The starting design is a 73-residue minibinder with three helices, set against a nuclear transport factor 2 family protein from Alteromonadales.

Target sequence: MKTTRTIMASAFLSLLSVGVMAKADCTADCQLSKVNQYFDALDTVSYKGSTVADIDALIGLMHDEVKYEHVEYLANFDKPAWRRAFLRNHESGRYDSATNREIRVLRTIPGKNHVAVEYAYGFNQADGSWQRQEPRLAVFGFKEGKISLIRELW

Starting binder: DDAIDALAEQVVDVIRKIVRRDPRLARVLIDMIDEHLPSEDPTEDDFADLLPSIIAFIASYPFDEDDDDDFDQ

A model of the two together, with the target as the first chain:
């Protein structure tokens, strides 16, 4: 009977390992959450008083193979180039006067491992209203639960 | 070389488009050029870092809707 107990223990551990590995899927709800986390992090980075840690939090949402694309300007950057860009702007004080601004996601259209997003910056007014500026279209792609494409279409 | 020339042309084209959209950004873009590019012999890396910095900055810039003279549909 010891041989039967040993076989069952080994099979049990193998099943547990498979179960843990299978829980990593990032579905549409996970992808929408990542989009919201991205814009919250971008809002934080691009605001007065931001820190290098805020930049690393934004970049940390991205897959190592992420591509940033800006269609109008024919621009394509990898993760290291995009991180250096935020660091350079931060070091130069480019965000020091950015106050009373907030990014809001206006609409999302989920697709297969992609989310189309309409978003905008706006100015928070003294009366509590949010004055929306020009809306923007972007497409987010995902790989391994991280953002792997940011395509700006504005 | 050809790579530097291509990057410089792209930077000029991007700056022209941005300033056409909002002339108030011209000073900031000039300051960014002065920070990234040496006065002599800029390298390919200097231009390659300048362009993402410009794009990352305008990504955080709230462009006004251009409808002061809009003839609403």
């Amino acid at each position: 009977m010891k041989t039967t107990r040993t076989i069952m223990a080994s099979a049990f551990l193998s099943l547990l390992s498979v179960g843990v590995m299978a829980k990593a899927d990032c579905t549409a709800d996970c992808q929408l959450s990542k989009v919201n986390q991205y814009f919250d992090a971008l809002d934080t980075v691009s605001y007065k008083g931001s820190t290098v840690a805020d930049i690393d939090a934004l970049i940390g949402l991205m897959h190592d193979e992420v591509k940033y694309e800006h269609v109008e300007y024919l621009a394509n950057f990898d993760k290291p180039a995009w991180r250096r860009a935020f660091l350079r702007n931060h070091e130069s004080g480019r965000y020091d006067s950015a106050t009373n601004r907030e990014i809001r996601v206006l609409r999302t259209i989920p697709g297969k491992n992609h989310v189309a997003v309409e978003y905008a910056y706006g100015f928070n007014q003294a009366d509590g209203s949010w004055q929306r500026q020009e809306p923007r279209l972007a497409v987010f792609g995902f790989k391994e639960g991280k953002i792997s494409l940011i395509r700006e279409l504005w | 070389d050809d790579a530097i020339d291509a990057l410089a042309e792209q930077v000029v084209d991007v700056i022209r488009k941005i300033v056409r959209r909002d002339p108030r950004l011209a000073r900031v873009l000039i300051d960014m050029i002065d920070e990234h590019l040496p006065s002599e012999d800029p390298t390919e890396d200097d231009f390659a870092d300048l362009l993402p910095s410009i794009i990352a900055f305008i990504a955080s810039y709230p462009f006004d809707e251009d409808d002061d003279d809009d003839f609403d549909q």

The binder's third helix lies along an aromatic patch that includes target Tyr73, Phe77, Trp82 and Phe86, and the loop after it runs past target Phe123 and Arg136. The first helix also meets target Tyr73, while the second reaches target Arg88 and Arg94.

Every structure and outcome here comes from computational prediction, with no binding measured. Each trial edits the binder and is compared with the reference, the best design so far.

What does Ile18Tyr/Ile55Met do? Both isoleucines rest on target Tyr73, and Ile55 also contacts target Tyr68, His70, Phe77 and Trp82.

Result: A large predicted loss. Tyr18 adds target Trp154, but Met55 gives up target Tyr68, and binder Lys17 and Phe63 lose hydrogen bonds to the target's backbone. The longer side chains may disturb the fit around target Tyr73.

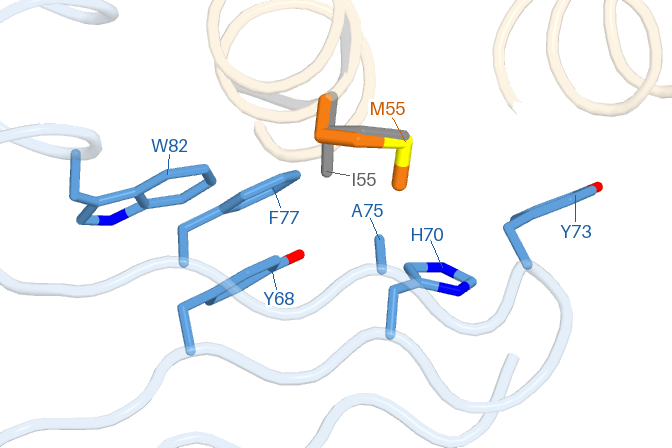
Ile55Met among target Tyr68, His70, Tyr73, Phe77 and Trp82, with the old side chain gray, the new one orange and target residues blue. Here and below, any dashes link polar atoms that lie close in one sampled model; the text goes by what most predictions agree on, which may be fewer bonds.

How do smaller side chains fare in Ile18Ser/Leu51Val? Ile18 leans on target Tyr73, and Leu51 on target Phe77.

Result: The variant comes out far behind in the prediction. Neither new residue keeps a steady hold on the target, probably because both are too short to reach the rings.

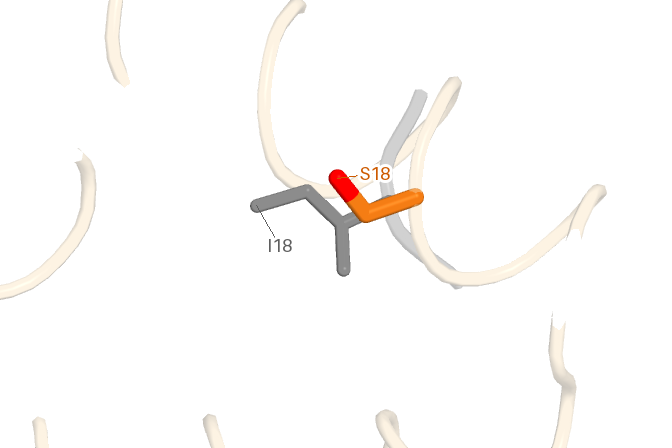
Ile18Ser, with the old binder laid onto the new pose and no target residue near enough to draw.

What happens with Pro52Trp/Ala59Trp? Pro52 sits against target Phe77, and the backbone of Ala59 hydrogen bonds to target Arg136.

Result: It is inferior by the score. Trp52 adds target Ala81 and Ala85, and Trp59 reaches target Tyr38, Leu42 and Phe86. Yet binder Ile18 leaves target Tyr73 and binder Ala56 leaves target Trp82, suggesting that the big rings displace existing packing.

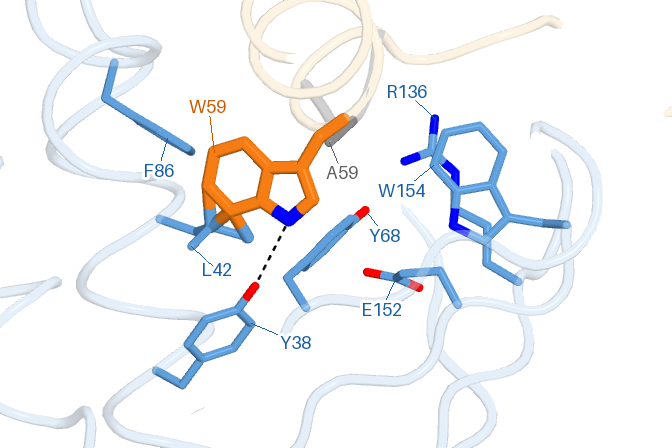
Ala59Trp near target Tyr38, Leu42, Phe86 and Arg136.

What is the effect of Lys17Gly/Met32Arg? Lys17 forms a salt bridge and a hydrogen bond with target Glu72 and lies against target Tyr73. Met32 only grazes target Asn89 and Arg94.

Result: The predicted loss is large, and the binder cannot be placed reliably, so its new contacts are uncertain. Removing the lysine's charge pair could be responsible, as could bringing a positive charge near target Arg94.

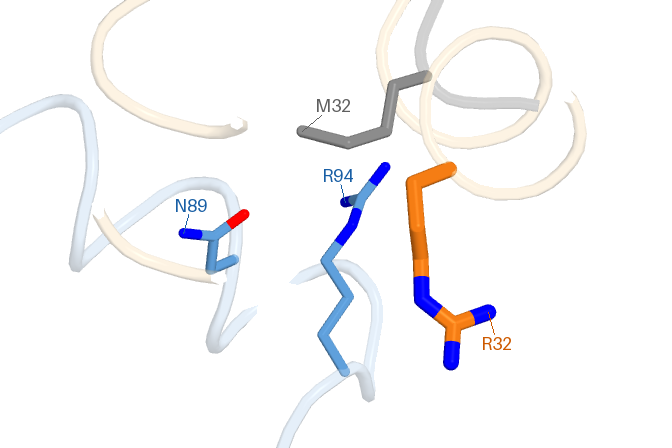
Met32Arg beside target Asn89 and Arg94.

How does Ser53Gly/Ala56Leu compare? The backbone of Ser53 bonds to target Asn89, while Ala56 nestles against target Trp82, Ala85 and Phe86.

Result: This pair comes out behind in the prediction. Gly53 keeps the bond and Leu56 adds target Phe77, but binder Ser60 and Tyr61 lose their backbone bonds to target Arg101 and Arg136. Leucine may shift the helix, and glycine may loosen it.

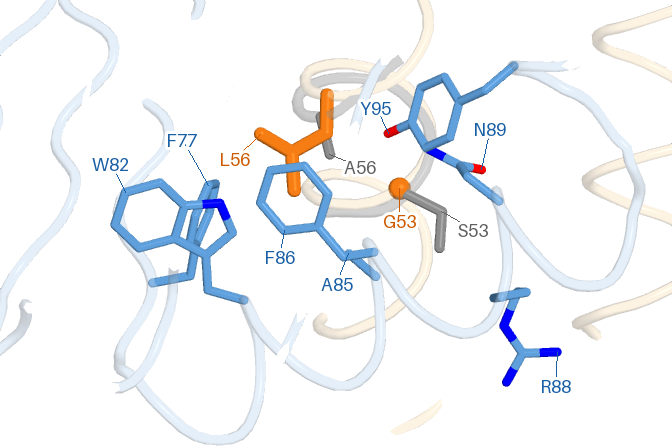
Ser53Gly and Ala56Leu with target Phe77, Trp82, Ala85, Phe86 and Asn89.

What about Pro52Arg/Ile58Val? Pro52 touches target Phe77, and Ile58 spans target Tyr73 and Trp154.

Result: A predicted loss. Arg52 puts its positive charge close to target Arg84, whose salt bridge with binder Asp49 disappears, and the shorter Val58 no longer reaches target Tyr73. Repulsion and thinner packing could both contribute.

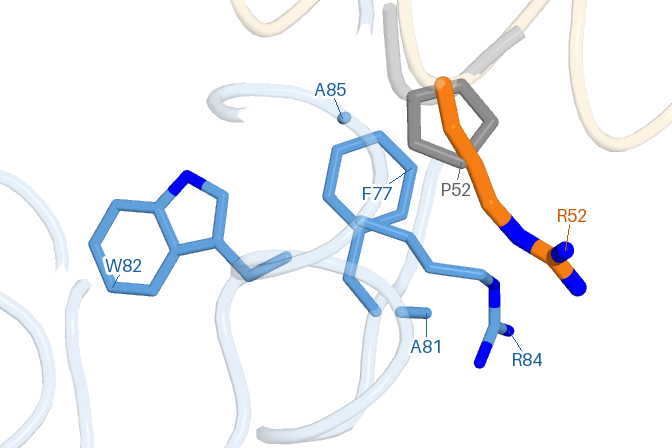
Pro52Arg near target Phe77, Ala81 and Arg84.

What follows from Asp49Asn/Glu65Asp? Asp49 pairs with target Arg84. Glu65 pairs with target Arg132 and lies against target Glu134 and Pro135.

Result: The prediction is about level, and the reference stays. Asp65 retains its salt bridge, while neutral Asn49 hardly meets target Arg84. The charge pair at binder position 49 therefore looks dispensable, unless the other edit compensates.

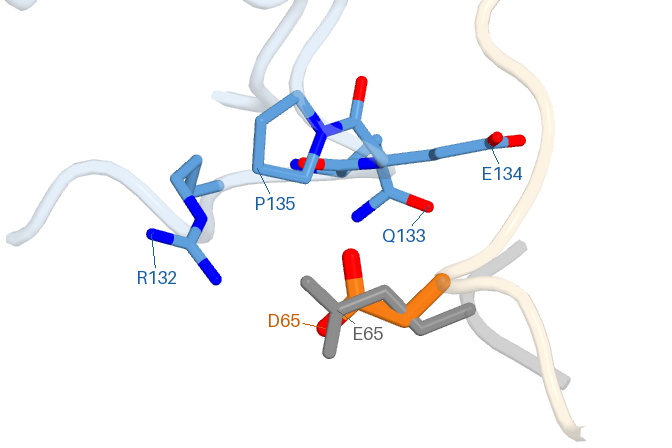
Glu65Asp alongside target Arg132, Glu134 and Pro135.

Where does Ala56Leu/Pro62Leu land? Ala56 faces target Trp82, Ala85 and Phe86, and Pro62 rests on target Tyr121, Phe123 and Gln133.

Result: By the score, it is inferior to the reference. Leu56 trades target Ala85 for Phe77 and Leu62 adds target Arg101, but binder Tyr61 and Phe63 lose their backbone bonds. Proline's rigidity may help shape this loop, although the Tyr61 bond also vanished in the earlier Ala56Leu variant.

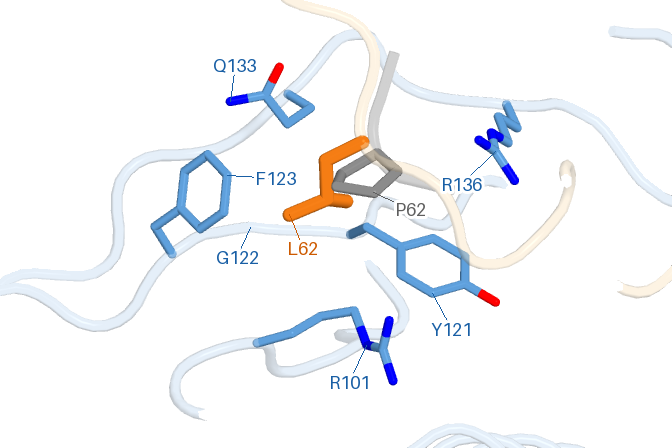
Pro62Leu with target Arg101, Tyr121, Phe123 and Gln133.

What do the aromatic rings of Asp31Phe/Ser53Trp change? Asp31 just brushes target Arg94, and Ser53 bonds to target Asn89 through its backbone.

Result: The design falls far behind in the prediction. Phe31 remains marginal, while Trp53 spreads over target Ala85, Arg88 and Asn89. Binder Lys17 loses its salt bridge and binder Ile55 leaves target His70, so the added bulk may be tilting the binder.

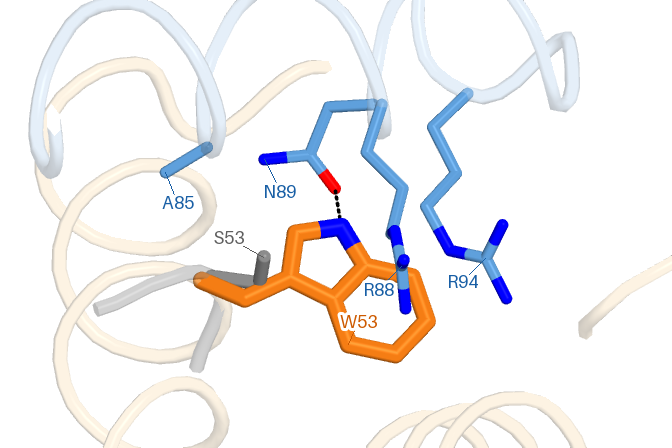
Ser53Trp beside target Ala85, Arg88 and Asn89.

How does Arg21Asn/Pro62Glu perform? Arg21 makes a salt bridge with target Glu134, and Pro62 contacts target Tyr121, Phe123 and Gln133.

Result: It comes out behind in the prediction. Asn21 hydrogen bonds to target Tyr73 instead, and Glu62 gains a salt bridge with target Arg136. Binder Lys17 loses its own bridge, and the backbone bonds of binder Tyr61 and Phe63 go again, consistent with proline organizing the loop.

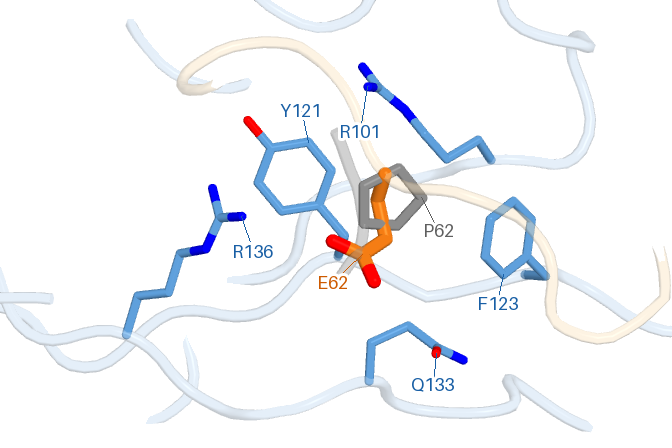
Pro62Glu among target Tyr121, Phe123, Gln133 and Arg136.

What comes of Ser53Pro/Ile58Leu? Ser53 has its backbone bond to target Asn89, and Ile58 lies against target Tyr73 and Trp154.

Result: The pair is inferior by the score. Those contacts all survive, Pro53 adds target Ala85 and Arg88, and Leu58 gains a backbone bond to target Arg136. The contacts do not explain the loss, though proline can strain a helix.

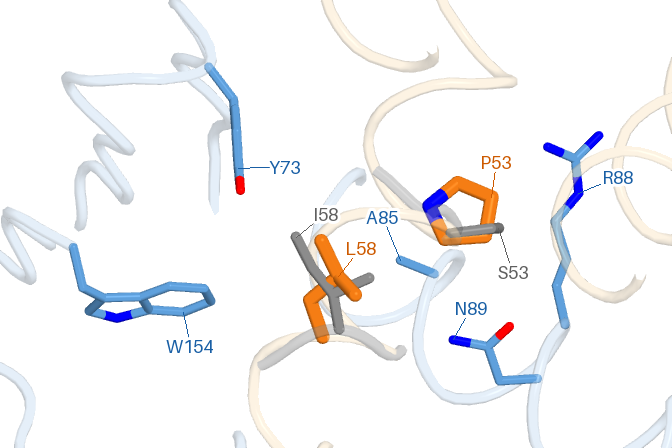
Ser53Pro and Ile58Leu with target Tyr73, Ala85, Arg88, Asn89 and Trp154.

What does Val14Phe/Asp49Glu do to the interface? Val14 touches target Tyr73, and Asp49 is paired with target Arg84.

Result: A large loss is predicted, although both interactions persist and the contacts offer no explanation. Since position 49 tolerated asparagine, the bulkier Phe14 is a reasonable suspect, but it is never tested alone.

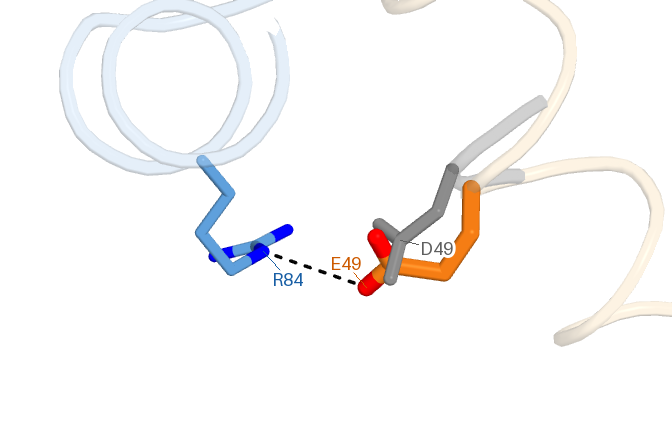
Asp49Glu next to target Arg84.

How does the binder respond to Gln10Arg/Val28Ala? Gln10 hydrogen bonds to the backbone of target Leu74, while Val28 scarcely reaches target Arg94.

Result: It is far inferior by the score. Neither new residue makes a lasting target contact, and binder Lys17 and Glu65 lose their salt bridges. Glutamine may help position the first helix, or valine may support the binder's own fold.

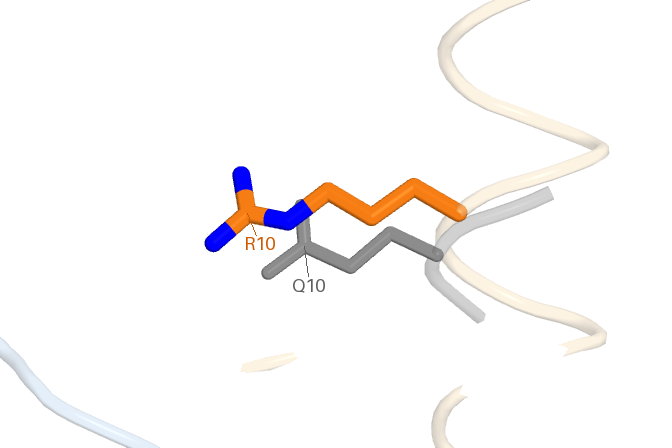
Gln10Arg, with the old binder superposed on the new pose and no target residue within drawing range.

What happens with Ser60Val/Asp64Gly? Ser60 bonds through its backbone to target Arg101, and Asp64 only skims target Gln133 and Glu134.

Result: A predicted gain, and this design becomes the reference. Val60 keeps the bond and adds packing against target Leu42, Ser46 and Tyr95. Binder Ala56 gains a backbone bond to that tyrosine, while binder Glu65 loses its bridge to target Arg132. Valine plausibly fills a partly hydrophobic space that serine left open. Gly64 remains peripheral, but could help by removing a negative charge near target Glu134.

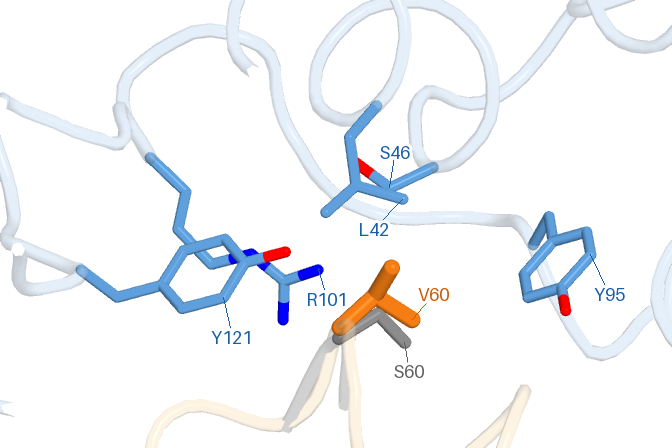
Ser60Val with target Leu42, Ser46, Tyr95 and Arg101.

What does Leu51His/Ala59Ser do to this new reference? Leu51 rests on target Phe77, and the backbone of Ala59 now bonds to target Tyr121 and Arg136.

Result: The variant comes out far behind in the prediction, with no trustworthy placement on the target. Both edits put polar groups near aromatic surfaces, which may be costly, but the uncertain structure cannot confirm that.

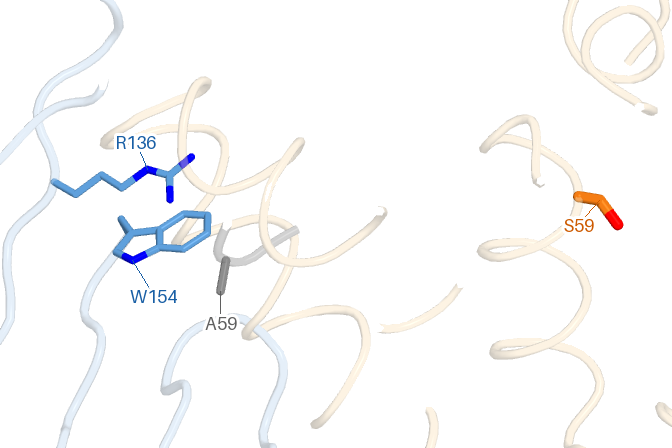
Ala59Ser near target Arg136 and Trp154, with the variant laid onto the earlier design's pose.

How does Arg21Gln/Ala56Tyr fare? Arg21 pairs with target Glu134. Ala56 fits against target Trp82, Ala85 and Phe86, and its backbone bonds to target Tyr95.

Result: The predicted loss is large, and the binder's position is unresolved. Tyrosine may be too big where leucine also accompanied losses, and glutamine cannot replace arginine's salt bridge.

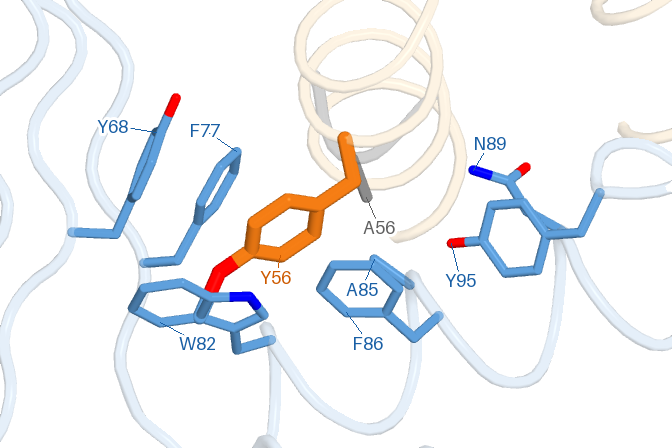
Ala56Tyr among target Trp82, Ala85, Phe86 and Tyr95.

What is the effect of Pro52Ala/Glu65Ala? Pro52 contacts target Phe77, while Glu65 in the current reference only grazes target Gln133.

Result: This design comes out ahead in the prediction and becomes the reference. Ala52 keeps the contact with target Phe77. Ala65 settles against target Phe123 and Gln133, with a backbone bond to the latter, and binder Asp69 also reaches that phenylalanine. Alanine may suit the helix at position 52 while letting the loop lie closer at 65, though the two effects cannot be separated.

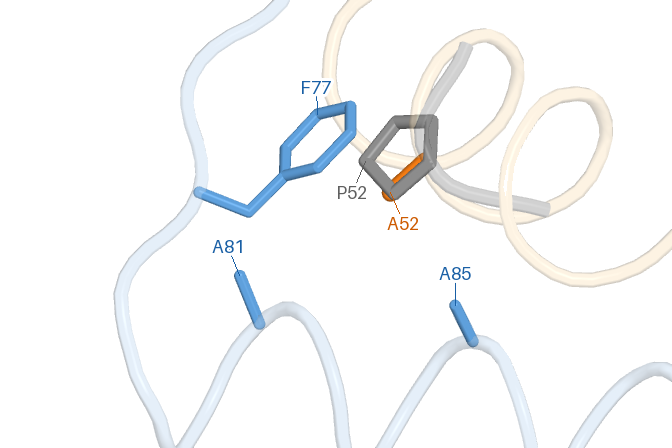
Pro52Ala beside target Phe77, Ala81 and Ala85.

The best design overall carries Pro52Ala/Ser60Val/Asp64Gly/Glu65Ala. It is far superior to the start by the score, and its interface is predicted with confidence.

Final binder: DDAIDALAEQVVDVIRKIVRRDPRLARVLIDMIDEHLPSEDPTEDDFADLLASIIAFIAVYPFGADDDDDFDQ

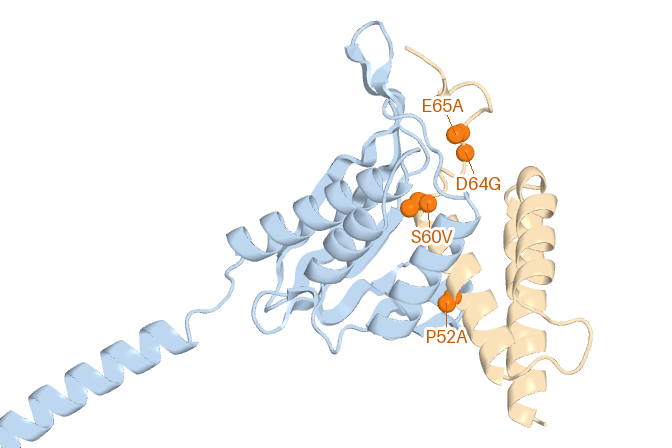
The whole final complex, with the target pale blue, the binder pale orange and the side chains that differ from the start as orange spheres.

What does this target want from a binder? Because the edits came in pairs, preferences at single positions are inferences. The predictions favor aliphatic side chains on the target's aromatic patch: binder Val14 and Ile18 on target Tyr73, Leu51 on target Phe77, Ile55 across both, and Ile58 on target Tyr73 and Trp154. They favor small residues at binder positions 52, 56 and 59, serine at 53, and valine at 60 facing target Leu42 and Tyr95.

In the binder's loop, the predictions favor keeping Pro62 and the neighboring backbone bonds to target Arg101 and Arg136, with small, uncharged residues at 64 and 65. On the first helix, they favor Gln10 for bonding to the target's backbone, and positive Lys17 and Arg21 opposite target Glu72 and Glu134. The salt bridges from binder positions 49 and 65 appear less important.

The changes to avoid, by these predictions, are bulky residues at the small positions of the third helix, shorter or polar replacements for the aliphatic contacts, and positive charge beside target Arg84. Extra contacts at an edited residue often accompany a predicted loss when packing or backbone bonds elsewhere give way.